# Tuning a nanobody against ribonuclease VapC

A tryptophan on one of the helices of ribonuclease VapC is the most distinctive residue of this binding site. Around it lie nonpolar helical side chains, several glutamates and a loop arginine. The binder is a 119-residue nanobody, whose three binding loops are CDR1, CDR2 and CDR3.

Target sequence: MAIRFVLDSDVMIDLFAGQEPAGSVIPNLLEMELAGTTAVTAYELYSGASRASEREWLDAFLTTLTIFPLDTQSARRAGAIDLSLRRRGGPINPGDNLIAGICLTHDLALVTRNVSHFRRIADLKVVTPADLFGTG

Starting nanobody: QVQLVESGGGLVQPGGSLRLSCAASGFFLSYADLYWVRQAPGKGPEWLSHMDLNGTDIKYTDSVKGRFTISRDNAKNTLYLQMNSLKPDDTAVYYCVAEATLYTNIEYWGQGTQVTVSS

Structure prediction before any mutation:
Amino acid sequence: MAIRFVLDSDVMIDLFAGQEPAGSVIPNLLEMELAGTTAVTAYELYSGASRASEREWLDAFLTTLTIFPLDTQSARRAGAIDLSLRRRGGPINPGDNLIAGICLTHDLALVTRNVSHFRRIADLKVVTPADLFGTG
Amino acid sequence: QVQLVESGGGLVQPGGSLRLSCAASGFFLSYADLYWVRQAPGKGPEWLSHMDLNGTDIKYTDSVKGRFTISRDNAKNTLYLQMNSLKPDDTAVYYCVAEATLYTNIEYWGQGTQVTVSS
Repeated sequence: MAIRFVLDSDVMIDLFAGQEPAGSVIPNLLEMELAGTTAVTAYELYSGASRASEREWLDAFLTTLTIFPLDTQSARRAGAIDLSLRRRGGPINPGDNLIAGICLTHDLALVTRNVSHFRRIADLKVVTPADLFGTG
Repeated sequence: QVQLVESGGGLVQPGGSLRLSCAASGFFLSYADLYWVRQAPGKGPEWLSHMDLNGTDIKYTDSVKGRFTISRDNAKNTLYLQMNSLKPDDTAVYYCVAEATLYTNIEYWGQGTQVTVSS
């Protein structure tokens, strides 16, 4: 199966904590091999893992995922996003620009709870775990 | 939606053995630091054993060291406590506790299972 979704750090943190709807939705996406993440997101997760045991755990967990790199093509796309948003008077966090650039480069939908920032980016498909959560 | 359900408690004679189980739903035990805690009537909670989220760093309180063994089966999403050489002082309600320590400090507690050690 081909990856269709990129997981943002907030929804992965929700998964790790057993919070719904991420706790139900994301394991299914991972089992079906429909979801990966980005190197930028991996950085964010590692930067929040203060204990050696947590970093070791993340090593094992991230080995199971497709991790999309921040390459030159993605960086160029992210730079264009940043420029466009600044011209409209509303830049977003640089990390979010980079994630969006990766998603657009690979035509992937971003899974996040932080929809207000990402939905300002033209052509980016943004969904929440709630959007993907069935009625039961 | 996270539930921890203990089972395997009961009445046992001194010197006997029991194996407690804690089945988890809505949460993967491999994402958590895991504990067994007991509470005897009229006493405060006693934290007996700890297993880190990797399942390899295991600690016991002195009162149970050498008699109790914590283990985890990730495929069944179940935590176990093997209790050998049981004593009347081990009589208590036993709880499993899962602490989601990755980025949060959410604790999930089971409802407990009664262990009674008596002739």

Every structure and binding effect here is computed, not measured. Residues are numbered sequentially along each chain, without an antibody numbering scheme. All mutations are in the nanobody, and each variant is built from and compared with the working design, the best one so far.

## 1. D52E

Would D52E, in CDR2, bind less well than the starting design? No, it is predicted to bind better. The nanobody's Asp52 only grazes the target's Ser53. Glutamate, one methylene longer, rests against that serine, hydrogen-bonds to it and forms a salt bridge with the target's Arg51. Nearby, the nanobody's Asn54 trades a hydrogen bond to the Ser53 backbone for one to the target's Glu56. The extra reach probably explains the gain, and D52E enters the working design.

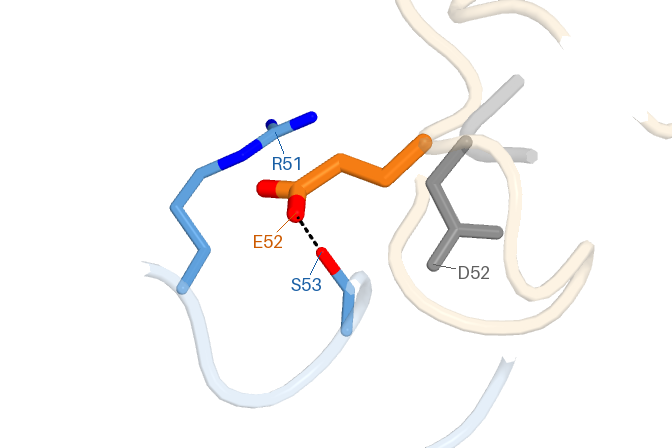
D52E beside the target's Arg51 and Ser53, with the old side chain gray, the new one orange and target residues blue, as in all close-ups. In every panel, a dashed line is a polar contact in that particular model; the description keeps to bonds found in a majority of the models.

## 2. G26Y

Does G26Y, in CDR1, leave the target more firmly bound? No, about as firmly, by prediction. Tyrosine merely brushes the target's Gly18, as glycine does, so the ring seems to find nothing to bury itself against. Gly26 stays.

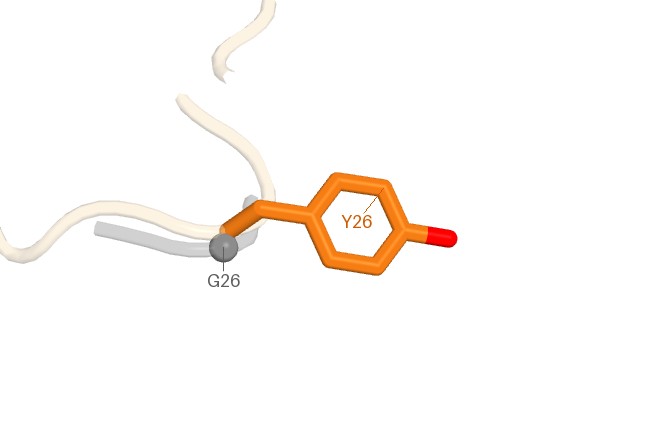
G26Y, with no target residue close enough to be drawn.

## 3. G26S, L102Q and Y108I

What is the net effect of G26S in CDR1 with L102Q and Y108I in CDR3? A large predicted loss, and the variant is dropped. Its placement is too uncertain to describe new contacts. In the working design, Gly26 is peripheral, Leu102 lies against the target's Phe16, Glu54 and Trp57, and Tyr108 hydrogen-bonds to the backbone of the target's Ala17. A polar glutamine may suit those aromatic rings poorly, and isoleucine cannot make that bond, but the blame cannot be divided.

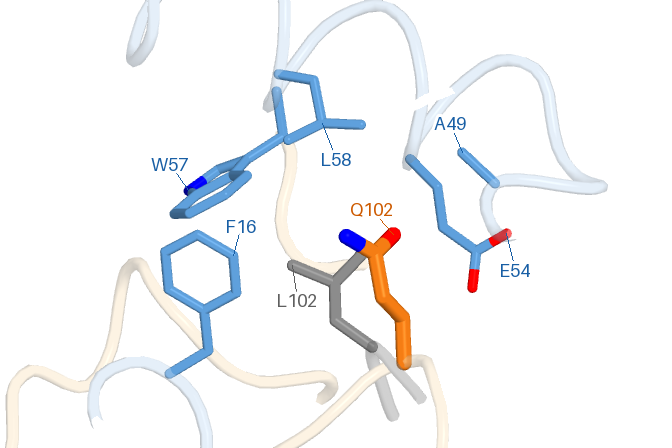
L102Q with the target's Phe16, Ala49, Glu54, Trp57 and Leu58.

## 4. G26F, N54V and T101Q

Are G26F, N54V and T101Q, one in each CDR, harmful or helpful together? Very harmful, the prediction suggests. Phe26 only skims the target's Gly18 and Glu20. Val54 touches the target's Ser53, Glu56 and Trp57 but lacks asparagine's hydrogen bond to Glu56. Gln101 leans on the target's Arg51 without the hydrogen bond that threonine makes. These lost bonds may matter, though no mutation is isolated. None is kept.

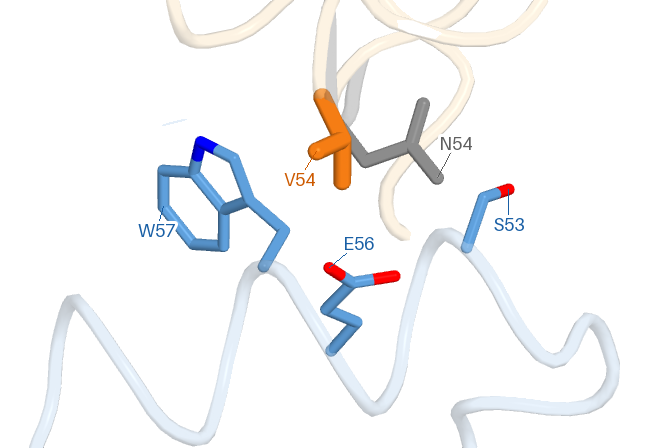
N54V with the target's Ser53, Glu56 and Trp57.

## 5. Y103L

Would Y103L, in CDR3, weaken binding? No, the modelled binding is about the same. Tyr103 sits among the target's Ile13, Phe16, Leu45 and Gly48 and hydrogen-bonds to the Leu45 backbone. Leucine gives up that bond and the Phe16 contact, while the nanobody's Leu102 picks up the target's Ala49 and Leu58. Nonpolar filling appears to be enough here, but with no gain, Tyr103 stays.

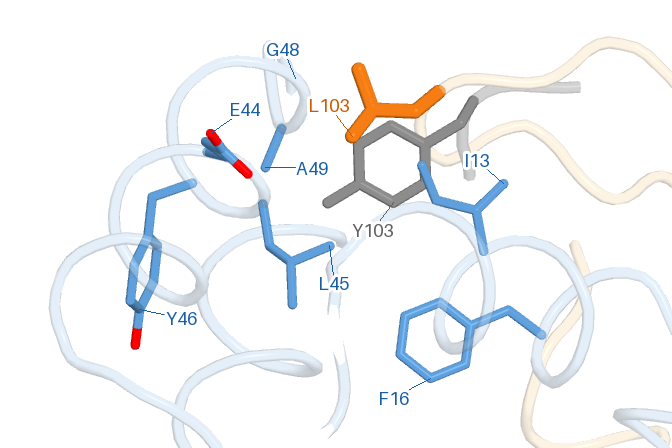
Y103L among target residues including Ile13, Phe16, Leu45 and Gly48.

## 6. Y108M

Does Y108M, at the end of CDR3, give a firmer hold? No, the predicted hold is weaker. Tyr108 hydrogen-bonds to the backbone of the target's Ala17, whereas methionine has no hydroxyl and finds no lasting contact. The nanobody's Ile106 also leaves the target's Gln19. Tyrosine probably secures this edge of the interface, and it is retained.

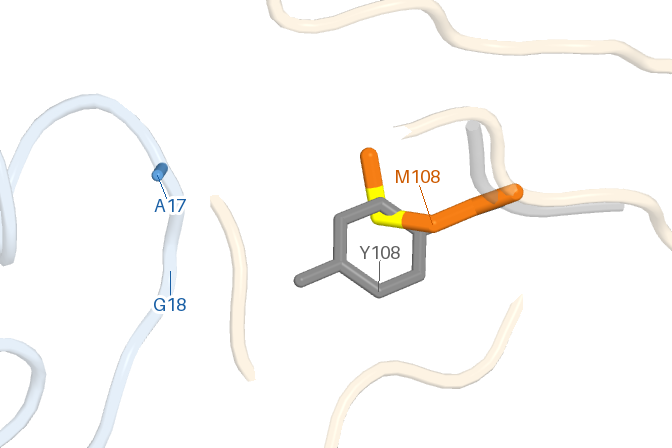
Y108M near the target's Ala17 and Gly18.

## 7. Y31R

What does Y31R, in CDR1, do to binding overall? It brings a large computed loss. Tyr31 lies against the target's Leu15, Phe16 and Trp57. Arginine still meets both rings and hydrogen-bonds to the Leu15 backbone, but it puts a charge on a nonpolar patch, probably at a cost in shed water that the bond cannot repay. In CDR2, Asn54 also loses its bond to the target's Glu56. The mutation is discarded.

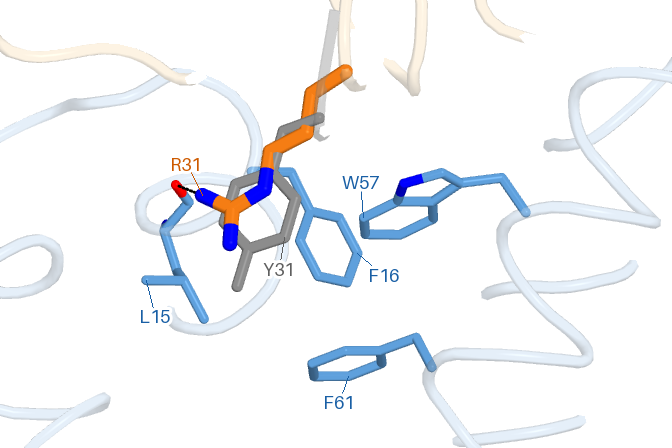
Y31R with the target's Leu15, Phe16, Trp57 and Phe61.

## 8. N54Q

Is N54Q, in CDR2, harmful or helpful? Harmful, according to the prediction. Asn54 touches the target's Ser53 and hydrogen-bonds to its Glu56. Glutamine spreads across Ser53, Glu56 and Trp57 without that bond, and the nanobody's Leu53 slips off Ser53. The longer side chain may carry its amide past its partner while leaving it partly buried. Asn54 stays.

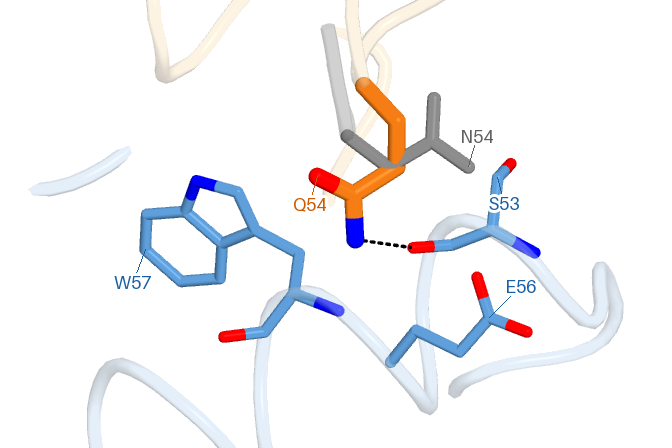
N54Q with the target's Ser53, Glu56 and Trp57.

## 9. G26K, E52Y and N54L

Would G26K in CDR1 with E52Y and N54L in CDR2 bind less well? No, about as well, by prediction. Lys26 stays at the fringe, and Tyr52 has no persistent partner. The salt bridges from the nanobody's Glu52 and Asp33 to the target's Arg51 disappear. Leu54 replaces asparagine's hydrogen bond with contact along the target's Ser53, Glu56 and Trp57. That nonpolar contact may compensate, but the contacts do not fully explain the tie. The working design is unchanged.

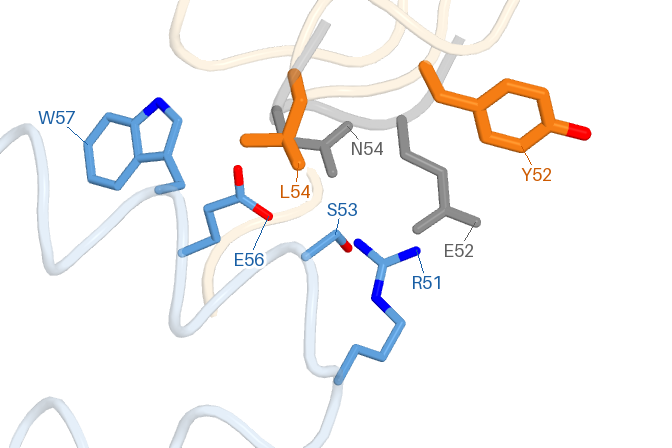
N54L and E52Y with the target's Arg51, Ser53, Glu56 and Trp57.

## 10. L53I

Is the target held more firmly with L53I, in CDR2? Yes, the predicted binding improves. Leucine and isoleucine both lie against the target's Ser53, Glu54 and Trp57, so the contacts alone do not say why. Isoleucine branches closer to the backbone and may fit more snugly or steady the loop. L53I joins the working design.

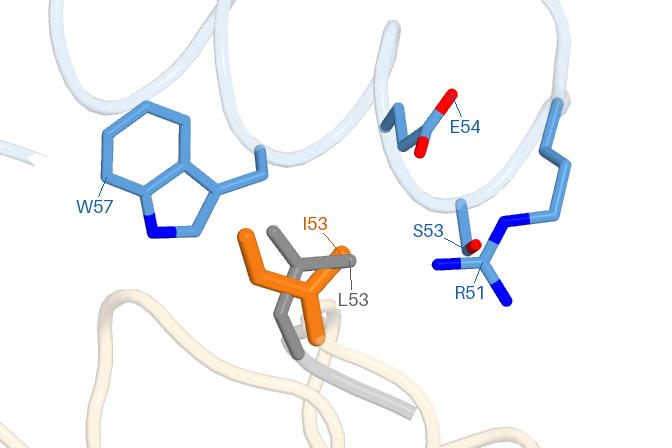
L53I with the target's Arg51, Ser53, Glu54 and Trp57.

## 11. E52D

What is the net effect of E52D, which restores the original CDR2 aspartate? A predicted loss of binding. Glutamate's salt bridge to the target's Arg51 and hydrogen bond to its Ser53 give way to glancing contact. The charge is identical, so this supports the idea that aspartate is too short. Glu52 stays.

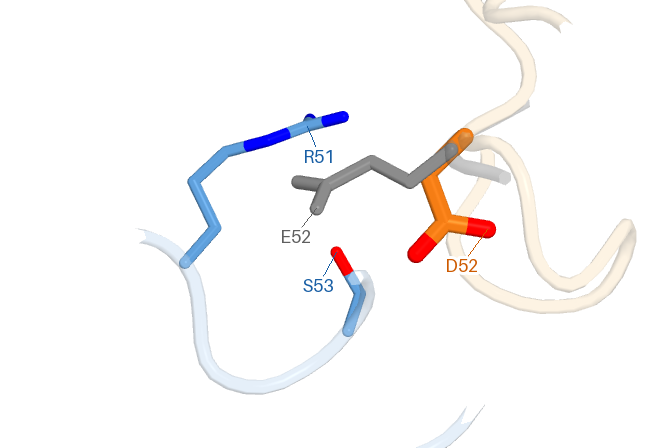
E52D with the target's Arg51 and Ser53.

## 12. F28L

Does F28L, in CDR1, hurt or help? Neither, as far as the prediction shows. Phe28 rests on the target's Pro27, and the smaller leucine makes no consistent contact. Aromatic rings often pair well with proline, but this pairing seems to contribute little. Phe28 remains.

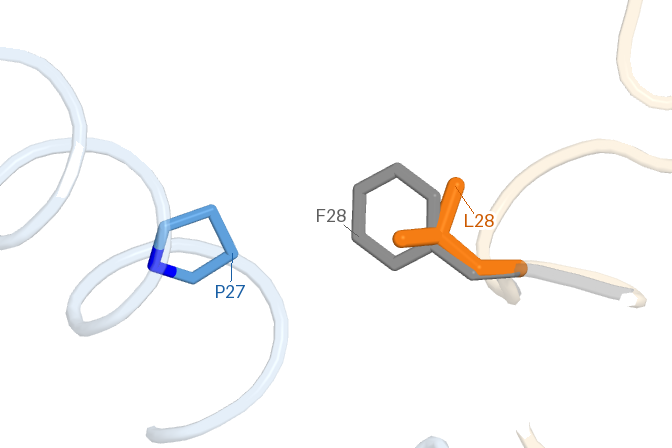
F28L near the target's Pro27.

## 13. Y103W, I106A and Y108M

Would the CDR3 mutations Y103W, I106A and Y108M together weaken binding? Yes, it is expected to be weaker. Trp103 keeps tyrosine's contacts with the target's Ile13, Phe16, Leu45 and Gly48, minus the backbone hydrogen bond. Ala106 loses touch with the target's Gln19, and Met108 lacks tyrosine's bonds to Gln19 and the Ala17 backbone. Y108M is unfavorable alone in variant 6, so the tryptophan need not be at fault. The set is dropped.

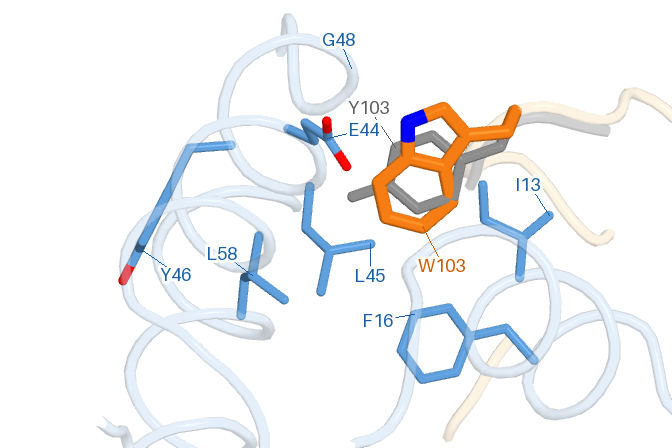
Y103W among target residues including Ile13, Phe16, Leu45 and Gly48.

## 14. E52Y

Does E52Y alone, in CDR2, tighten binding? No, the computed binding is about equal. Tyrosine rests against the target's Ser53 but has neither glutamate's hydrogen bond to it nor the salt bridge to the target's Arg51. Since uncharged tyrosine matches glutamate while aspartate falls short, reaching the target seems to matter more here than negative charge. Glu52 is retained.

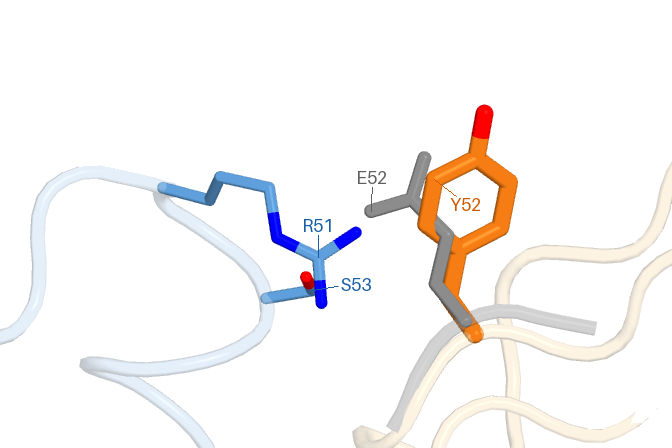
E52Y with the target's Arg51 and Ser53.

## 15. Y103V

How does Y103V, in CDR3, change binding on balance? The prediction is a loss. Valine reaches only the target's Ile13, giving up Phe16, Leu45, Gly48 and the backbone hydrogen bond. Leucine also lacks that bond in variant 5 and holds level, so the likelier problem is that valine is too small to fill the space. Tyr103 stays.

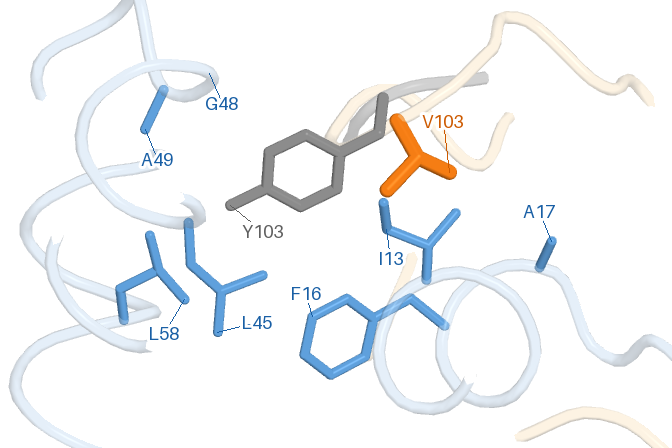
Y103V among target residues including Ile13, Phe16, Leu45 and Gly48.

## 16. F27A, Y31M and Y103L

Are F27A and Y31M in CDR1, with Y103L in CDR3, harmful or helpful? Helpful, the prediction indicates. Ala27 gives up phenylalanine's contact with the target's Ala17 and Gly18, and the nanobody's Phe28 leaves the target's Pro27 to take over that spot. The framework residue Val2 also meets Gly18. Flexible, nonpolar Met31 covers the target's Leu15, Phe16 and Trp57 as tyrosine does, and Leu103 keeps its Ile13, Leu45 and Gly48.

Y103L alone is neutral in variant 5, which points toward CDR1, though neither mutation there is tested separately. All three enter the working design.

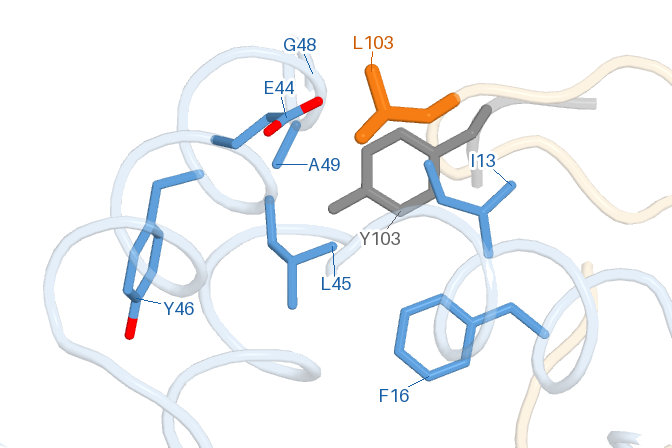
Y103L, one of this variant's mutations, among target residues including Ile13, Leu45 and Gly48.

## 17. T104S

Would T104S, in CDR3, bind less well? Yes, it is predicted to bind far less well. Thr104 sits against the target's Ala17, which serine, lacking a methyl group, hardly reaches. The nanobody's Phe28 also loses the target's Ala17 and Gly18, and its Val2 loses Gly18. The methyl may therefore support a whole cluster of contacts. Thr104 stays.

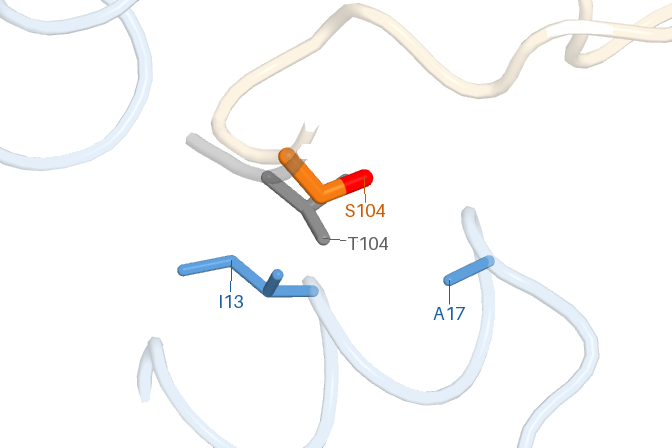
T104S with the target's Ile13 and Ala17.

## 18. I53Y, N54H and Y108E

Do I53Y and N54H in CDR2, with Y108E in CDR3, strengthen the hold? No, the predicted binding is much weaker, and no reliable placement emerges. The mutations remove Ile53 from the target's Ser53, Glu54 and Trp57, Asn54 from its bond to the target's Glu56, and Tyr108 from its bonds to the target's Ala17 and Gln19. Rings may crowd CDR2, and added negative charge may suit this glutamate-rich site poorly, but the causes cannot be separated. None is kept.

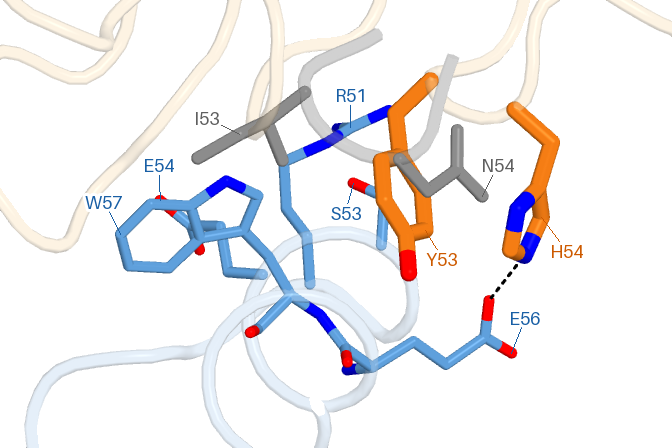
I53Y and N54H with the target's Arg51, Ser53, Glu54, Glu56 and Trp57.

## The best design and what VapC wants

The best design is variant 16, carrying F27A, Y31M, D52E, L53I and Y103L. It is predicted to bind far better than the starting nanobody, with a confidently modelled interface.

Final sequence: QVQLVESGGGLVQPGGSLRLSCAASGAFLSMADLYWVRQAPGKGPEWLSHMEINGTDIKYTDSVKGRFTISRDNAKNTLYLQMNSLKPDDTAVYYCVAEATLLTNIEYWGQGTQVTVSS

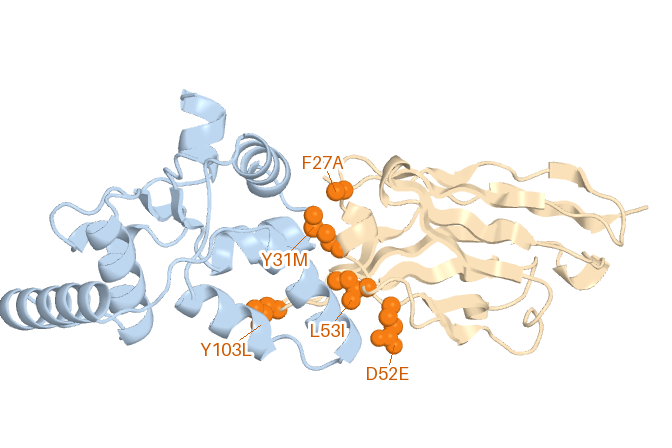
The whole final complex, with the target pale blue, the nanobody pale orange and the side chains that differ from the start as orange spheres.

The predictions favor nonpolar cover for the target's Phe16 and Trp57, supplied by the nanobody's Met31, Ile53 and Leu102. Position 103 needs the bulk of leucine or tyrosine to span the target's Ile13, Leu45 and Gly48. Around the target's Ala17, they favor Thr104 for its methyl group and Tyr108 for its hydrogen bonds, with Phe28 alongside once position 27 is small.

At the polar edge, position 52 does best with a side chain long enough to reach the target's Ser53, either glutamate or tyrosine, and Asn54 suits the target's Glu56. The nanobody's Asp33 and Thr101 engage the target's Arg51, although neither is tested alone. Position 26 seems to offer little.

The predictions argue against arginine at 31, aspartate at 52, glutamine at 54, valine at 103, serine at 104 and methionine at 108. Overall, they favor close, uncharged cover for the target's nonpolar surface, bordered by side chains of the right length to meet their partners.